The target was a bacterial head-tail adaptor protein.

Target sequence: MEPDFLALMPHTVTVEPLTGRDDYGRPTYGAAVQYRARVVGKQRLVRAADGAERVSATTVYVAGAPGIGPEDRITLPDGSQPPVLAVSRVPDERGAHHEVVYCG

Starting binder sequence: PLEDLIEIAKYIKKAISKNRNATRTLVTIAEFLIRKATDTTIRKAFRALYRALKSGKSPETILDFLDMIIDELEEELERQA

Structure prediction before any mutation:
Amino acid sequence: MEPDFLALMPHTVTVEPLTGRDDYGRPTYGAAVQYRARVVGKQRLVRAADGAERVSATTVYVAGAPGIGPEDRITLPDGSQPPVLAVSRVPDERGAHHEVVYCG
Amino acid sequence: PLEDLIEIAKYIKKAISKNRNATRTLVTIAEFLIRKATDTTIRKAFRALYRALKSGKSPETILDFLDMIIDELEEELERQA
């Protein structure tokens, strides 16, 4: 990841990947992983994973392309855990460059 | 003024959204933004934009980079208020 791009990513987010569901249908999560990111608190209209258009209250630009899924749990720097509405994986000429996580 | 720099950055974002081949003209605008930057942090952000445009990063990457620059500038504007 280019230093210029990382210089705009002062935040750290924590992501817990979905591993399954328990007997009551509640999600279960794996080990937390931290990613360098920029968290932007601006509303955007996005198409969520279920196909519906929703308003994202927070956009997270994540360094690298770790493969964050729409059912994963993300923890923002303020400790909040908004739902993930959509994830965009952005490539460059070398392959995957970064991800954008749209949160509710 | 910082508000004008923000509006120019938004203009660049709109131009790239409309035409992915606009990068040569936008390099000149990035050079202008570097000259007009009022502090070191803002100037570094615009130099980073200039380098990204010159290096031929994808339009999608440039647009996300601009979103982060605009957010940084808007945060700086709030600090000055």

All structures and changes in binding described here came from computation, not measurement.

## Variant 1: position 75

With Glu75→Asp in its fourth helix, the binder was predicted to bind about as tightly as the starting design. Glu75 had formed a salt bridge with the target's Arg38, and aspartate, the same charge on a shorter side chain, kept it. The starting design remained the running best.

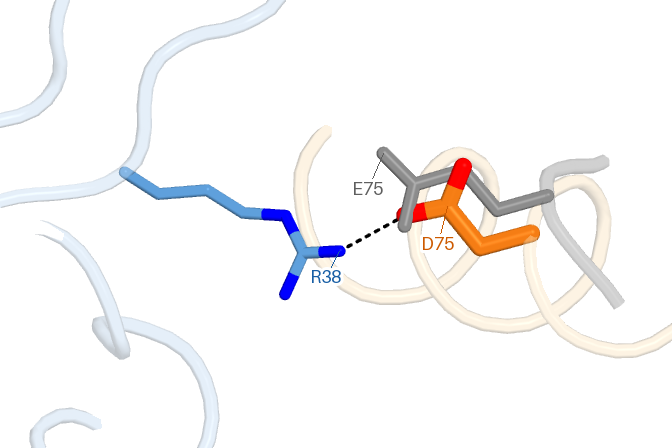
Glu75→Asp beside target Arg38, with the old side chain in gray, the new one in orange and the target in blue. Here and below, any dashes link polar atoms that lie close in one sampled model; the text goes by what most predictions agree on, which may be fewer bonds.

## Variant 2: position 64

Asp64→Asn, also in helix 4, left predicted binding essentially unchanged and was not kept. Aspartate had rested against the target's Tyr61 and His98 and hydrogen-bonded to the histidine. Asparagine preserved the hydrogen bond and the Tyr61 contact, while the binder's Glu60 settled against target Val90. A small polar group apparently sufficed here, charged or not.

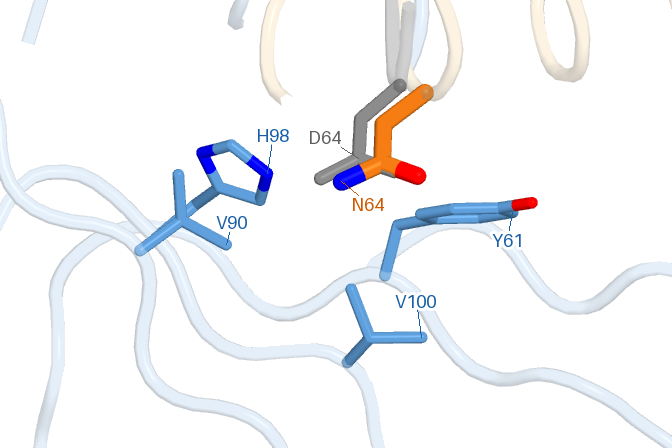
Asp64→Asn with target Tyr61, Val90, His98 and Val100.

## Variant 3: position 64 again

The Asp64→Trp variant was predicted to bind far more weakly and was discarded. It could not be placed reliably on the target, so its contacts were unknown. The large indole ring probably did not fit where aspartate had lain against the target's Tyr61 and His98.

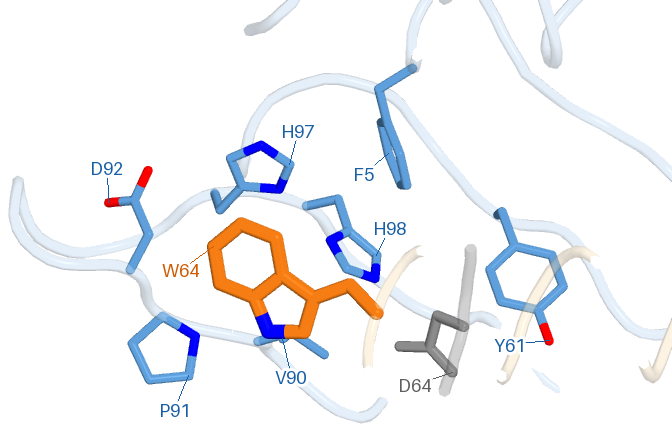
Asp64→Trp with target Phe5, Tyr61, Val90, His97 and His98.

## Variant 4: position 67

After Asp67→Asn in helix 4, the binder was predicted to bind much as before. The neutral amide gave up aspartate's salt bridge to target Arg44 and its packing against target Tyr61, but still hydrogen-bonded to that tyrosine. The salt bridge therefore seemed to contribute little. The running best did not change.

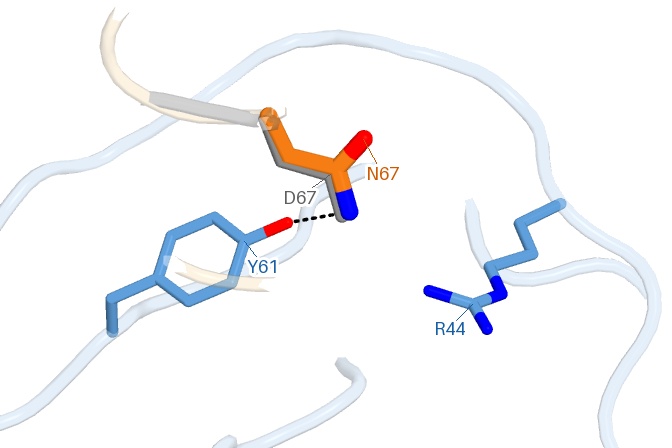
Asp67→Asn with target Arg44 and Tyr61.

## Variant 5: positions 57, 65, 67 and 68

Lys57→Tyr, Phe65→Asp, Asp67→Trp and Met68→Phe together gave a variant predicted to bind much more weakly. It had no dependable bound arrangement and was dropped. In the running best, Phe65 lay against the target's Asp4, Phe5 and Leu8, and Met68 nestled among its Phe5, Leu8, Met9, Arg38 and Tyr61. Putting a charge and a rigid ring into this largely hydrophobic patch may have disrupted it, but the other replacements could also have mattered.

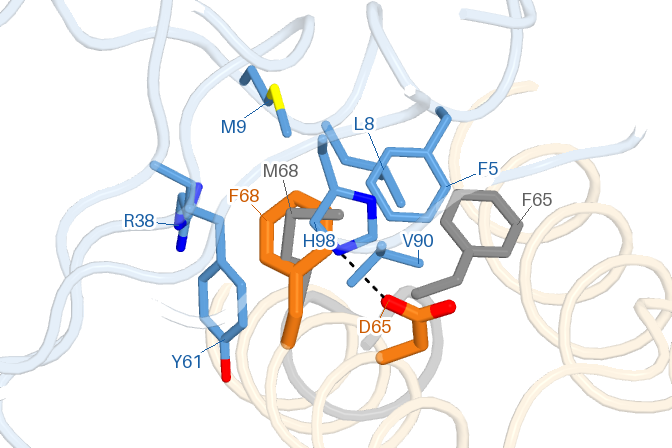
Met68→Phe and Phe65→Asp with target Phe5, Leu8, Met9, Arg38 and Tyr61.

## Variant 6: position 65

On its own, Phe65→Glu was predicted to make binding far weaker. Glutamate still touched target Phe5 and reached His97, but it lost the ring's contacts with Asp4 and Leu8 and sat near the like-charged Glu2. The binder shifted, and its Lys57 parted from target Glu93. New polar contacts elsewhere apparently could not make up for a hydrophobic anchor, and Phe65 was retained.

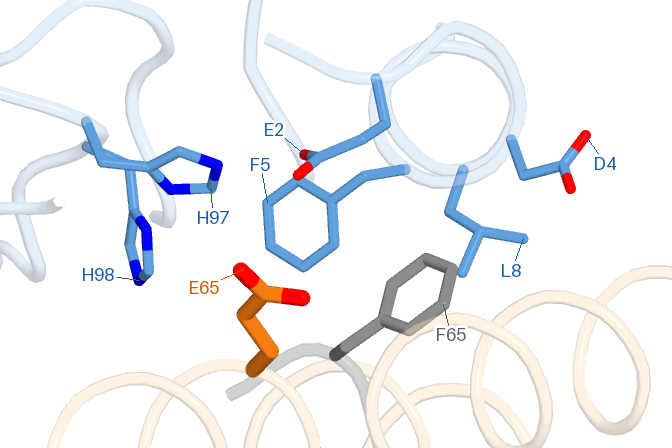
Phe65→Glu with target Glu2, Asp4, Phe5, Leu8 and His97.

## Variant 7: positions 13, 51, 57 and 74

A variant carrying Lys13→Met, Arg51→Gln, Lys57→Leu and Glu74→Pro was predicted to bind far more weakly and was set aside. Met13 removed a positive charge from near target Arg44, which should have been harmless. However, Gln51 in helix 3 lost the salt bridge to target Asp4, and Leu57, in the following loop, merely leaned on target Glu2 where lysine had paired with Glu2 and Glu93. Pro74 made no lasting contact but may have distorted helix 4.

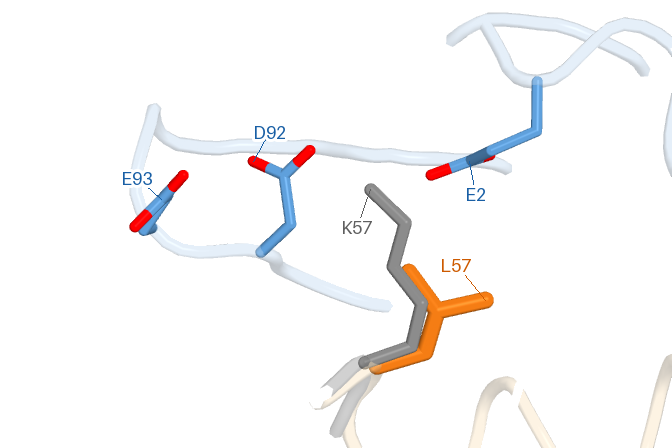
Lys57→Leu with target Glu2, Asp92 and Glu93.

## Variant 8: positions 51, 64, 71 and 75

Predicted binding became much weaker with Arg51→Lys, Asp64→Glu, Asp71→Pro and Glu75→Ser, and none was kept. No trustworthy complex emerged. Asp71 had touched the target's Val40 and, like Glu75, paired with its Arg38. Proline, which lacks the backbone NH that a helix needs, was one plausible cause, and the longer side chain at position 64 was another.

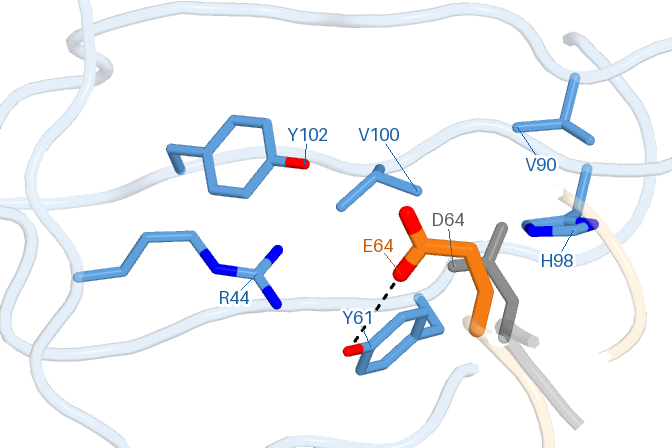
Asp64→Glu with target Tyr61, Val90, His98 and Val100.

## Variant 9: positions 67, 71, 74 and 75

The combination of Asp67→Glu, Asp71→Leu, Glu74→Asp and Glu75→Lys was predicted to bind about as well as the running best, which stayed in place. Glu67 traded the target's Arg44 and Tyr61 for a salt bridge with its Lys42. Leu71 kept only the contact with target Val40, Lys75 brought a like charge near target Arg38, and Asp74 stayed off the interface. The original salt bridges thus seemed dispensable, although new hydrogen bonds from binder Ser58 and Thr61 to the backbone of target Pro91 may have compensated.

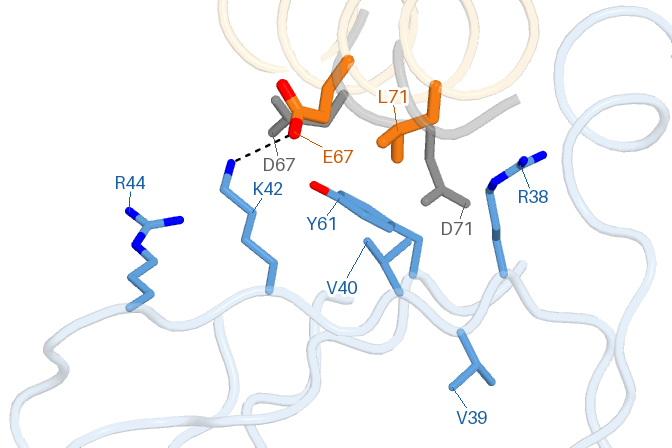
Asp67→Glu and Asp71→Leu with target Arg38, Val40, Lys42, Arg44 and Tyr61.

## Variant 10: positions 16, 18, 57 and 61

Ile16→Val, Lys18→Arg, Lys57→Arg and Thr61→Ile produced a variant predicted to bind more tightly, and it became the running best. Positions 16 and 18, in helix 1, stayed clear of the target. Arg57 kept lysine's salt bridges to target Glu2 and Glu93 and added Asp92, as suits a broad guanidinium group among clustered acids. In helix 4, Thr61 had touched target Phe5 and His98, whereas Ile61 lay against Asp92 and His97. These two replacements were the likeliest contributors, but neither was tested alone.

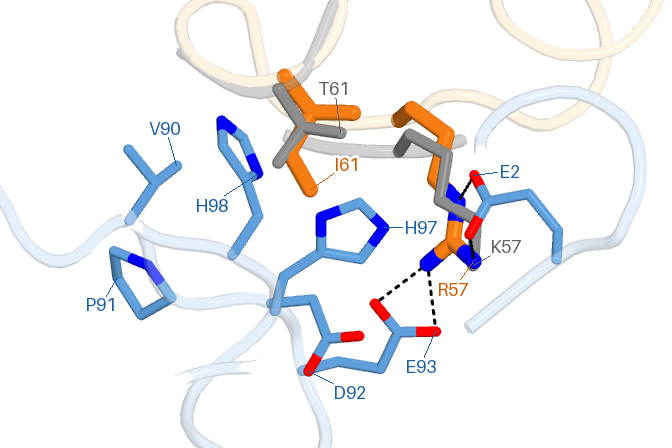
Thr61→Ile and Lys57→Arg with target Glu2, Asp92, Glu93, His97 and His98.

## Variant 11: position 23

With Thr23→Ser, the binder was predicted to bind more tightly than the running best and took its place. Neither side chain at this loop position engaged the target. The binder's Phe65 gained a contact with target Glu2, but the contacts offered no clear explanation for the improvement.

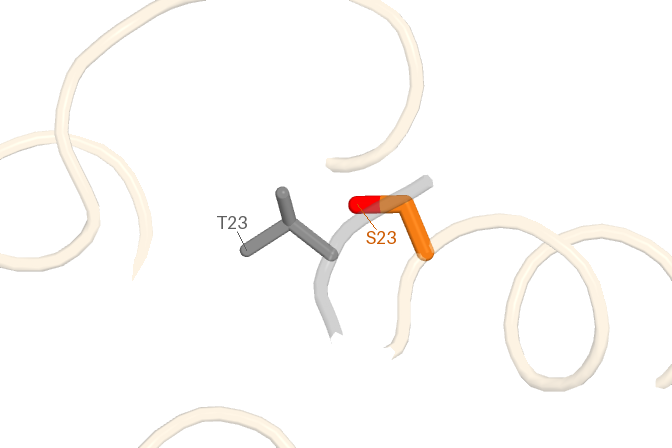
Thr23→Ser, with no target residue near enough to be drawn.

## Variant 12: positions 57, 64, 67 and 72

Arg57→Tyr, Asp64→Gln, Asp67→Glu and Glu72→Trp were jointly predicted to weaken binding greatly and were not adopted. Tyr57 and Trp72 only lay against target Glu2 and Arg38, respectively, where their predecessors had formed salt bridges. Gln64 kept the hydrogen bond to target His98 but moved from Tyr61 toward Phe5 and Val90, and Glu67 only grazed Tyr61. The whole binder shifted, its Asp71 leaving target Arg38 for Lys42 and Arg44. Lost charge pairing and added bulk may both have contributed.

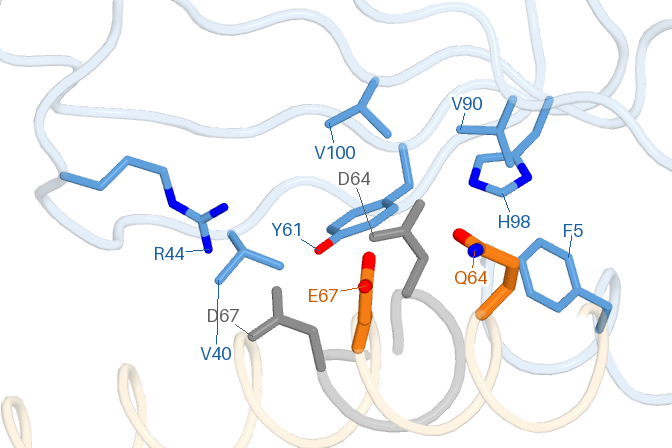
Asp64→Gln and Asp67→Glu with target Phe5, Arg44, Tyr61, Val90 and His98.

## Variant 13: position 36

Lys36→Ala made no appreciable difference to predicted binding and was not carried forward. Neither lysine nor alanine at this site in helix 2 had a lasting contact with the target, which fitted the lack of effect.

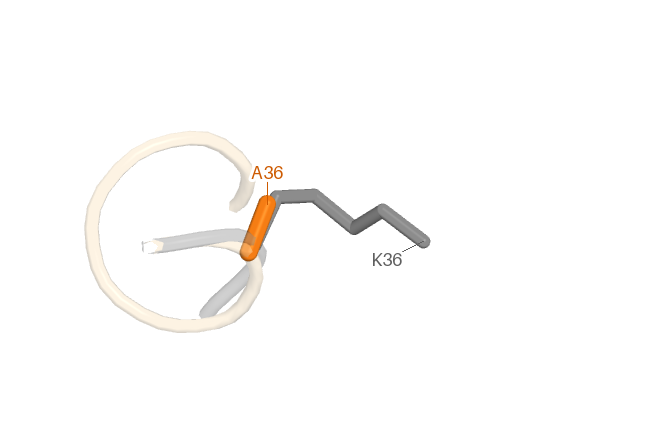
Lys36→Ala, with no target residue within drawing range.

## Variant 14: positions 51, 65, 69 and 75

The variant with Arg51→Ile, Phe65→Lys, Ile69→Ser and Glu75→Val was predicted to bind far more weakly, so the running best stood. Ile51 and Val75 could not sustain the salt bridges to target Asp4 and Arg38, and Ser69 scarcely reached target Leu8, which isoleucine had covered. Lys65 paired with target Asp4 and still lay along Phe5 and Leu8, but its flexible chain was probably a poor substitute for an aromatic ring. The loss could not be assigned to any single replacement.

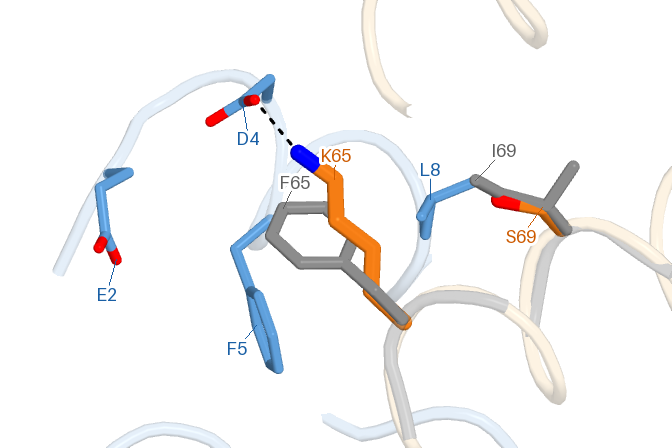
Phe65→Lys and Ile69→Ser with target Glu2, Asp4, Phe5 and Leu8.

## Variant 15: positions 38, 48, 58 and 72

Tighter binding was predicted for Thr38→Lys, Ala48→Ile, Ser58→Pro and Glu72→Gln, and this variant became the running best. In helix 3, Ala48 had touched only target Asp4, whereas isoleucine also reached Leu8, plausibly extending the hydrophobic interface. Gln72 exchanged a salt bridge with target Arg38 for a hydrogen bond and packing against it. In the binder's loops, Lys38 made no lasting contact, and Pro58, like serine, just brushed target Pro91. Binder Phe65 lost its contact with target Glu2. The gain belonged to the set as a whole.

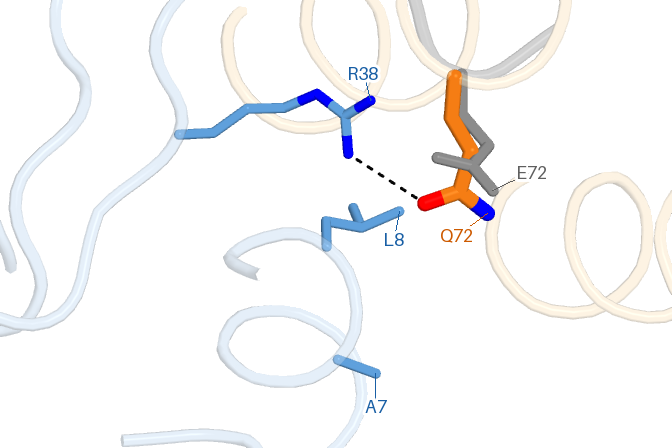
Glu72→Gln with target Ala7, Leu8 and Arg38.

## Variant 16: position 69

Ile69→Pro gave a binder predicted to bind much more weakly, and isoleucine was retained. Proline lost the contact with target Leu8, and the binder's Phe65 and Asp67 no longer packed against target Asp4 and Tyr61, respectively. These wider changes suggested that proline disturbed helix 4 as well as removing a hydrophobic contact.

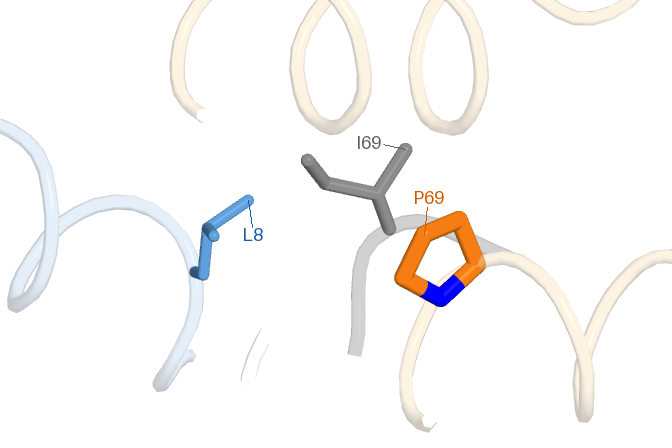
Ile69→Pro beside target Leu8.

## Variant 17: positions 60, 64, 68 and 71

With Glu60→Asp, Asp64→Arg, Met68→His and Asp71→Asn, the binder was predicted to bind far more weakly, and the set was rejected. Its position on the target was too uncertain to assign contacts. Glu60 had only skimmed target Val90, and the charge at position 71 had seemed expendable in variant 9. Suspicion therefore fell on the long arginine at position 64 and the polar histidine in methionine's largely hydrophobic site.

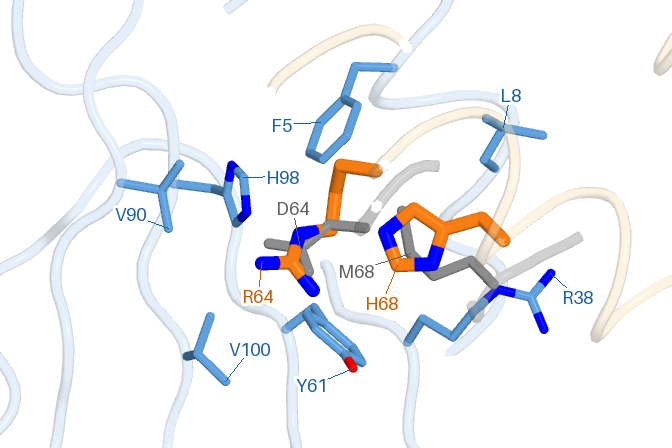
Met68→His and Asp64→Arg with target Phe5, Leu8, Arg38, Tyr61 and His98.

## Variant 18: positions 69, 71, 74 and 75

Much weaker binding was predicted for Ile69→Ser, Asp71→Glu, Glu74→Tyr and Glu75→Arg, and the variant was not kept. Glu71 preserved aspartate's contacts with target Arg38 and Val40, Tyr74 stayed off the interface, and Arg75 gave up the salt bridge to Arg38. Ser69 hardly met target Leu8, and binder Ile48 lost contact with it too. Since a positive charge at position 75 had been tolerated in variant 9, uncovering Leu8 was the likelier cause, though it was not isolated.

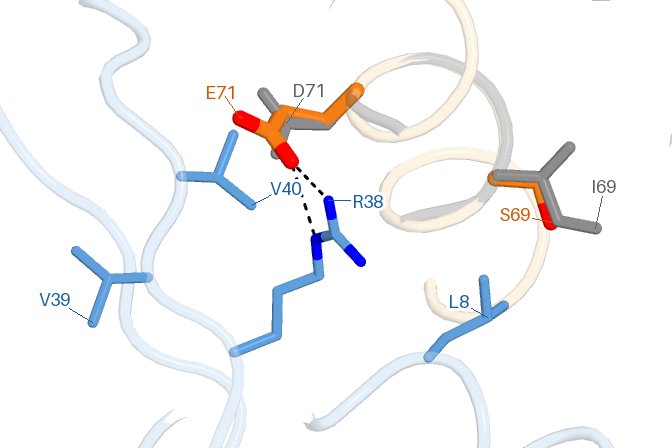
Asp71→Glu and Ile69→Ser with target Leu8, Arg38 and Val40.

## What the target wants from a binder

The best design overall was variant 15, which also carried the replacements from variants 10 and 11. It was predicted to bind far more tightly than the starting design, with a confidently modelled interface.

Final binder sequence: PLEDLIEIAKYIKKAVSRNRNASRTLVTIAEFLIRKAKDTTIRKAFRILYRALKSGRPPEIILDFLDMIIDQLEEELERQA

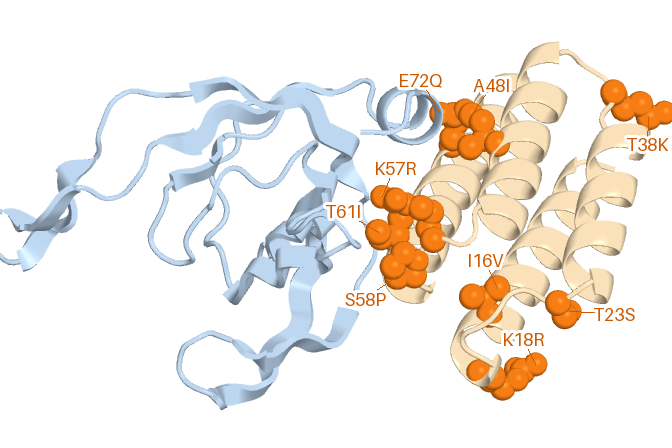
The final complex, with the target in pale blue, the binder in pale orange and the side chains that differ from the start as orange spheres.

The predictions favored hydrophobic cover for the target's Phe5 and Leu8, supplied by binder Phe65, Met68 and Ile69 and extended by Ile48. The evidence was most direct at position 65, and Met68 was only ever replaced alongside other residues. Beside this patch, position 64 suited a small polar side chain, aspartate or asparagine, that could hydrogen-bond to target His98.

The predictions also favored positive charge facing the target's acids, with binder Arg57 at Glu2, Asp92 and Glu93, and Arg51 at Asp4. Binder Ile61 fitted against target Asp92 and His97. Support for these choices came only from combined replacements. Binder positions 67, 71, 72 and 75, facing target Arg38 and Arg44, were more forgiving, and each lost its acid in some variant without a predicted penalty.

The changes to avoid, according to the predictions, were charge at position 65, bulk at position 64, serine at position 69, loss of the positive charge at position 51 or 57, and proline within the binding stretch of helix 4.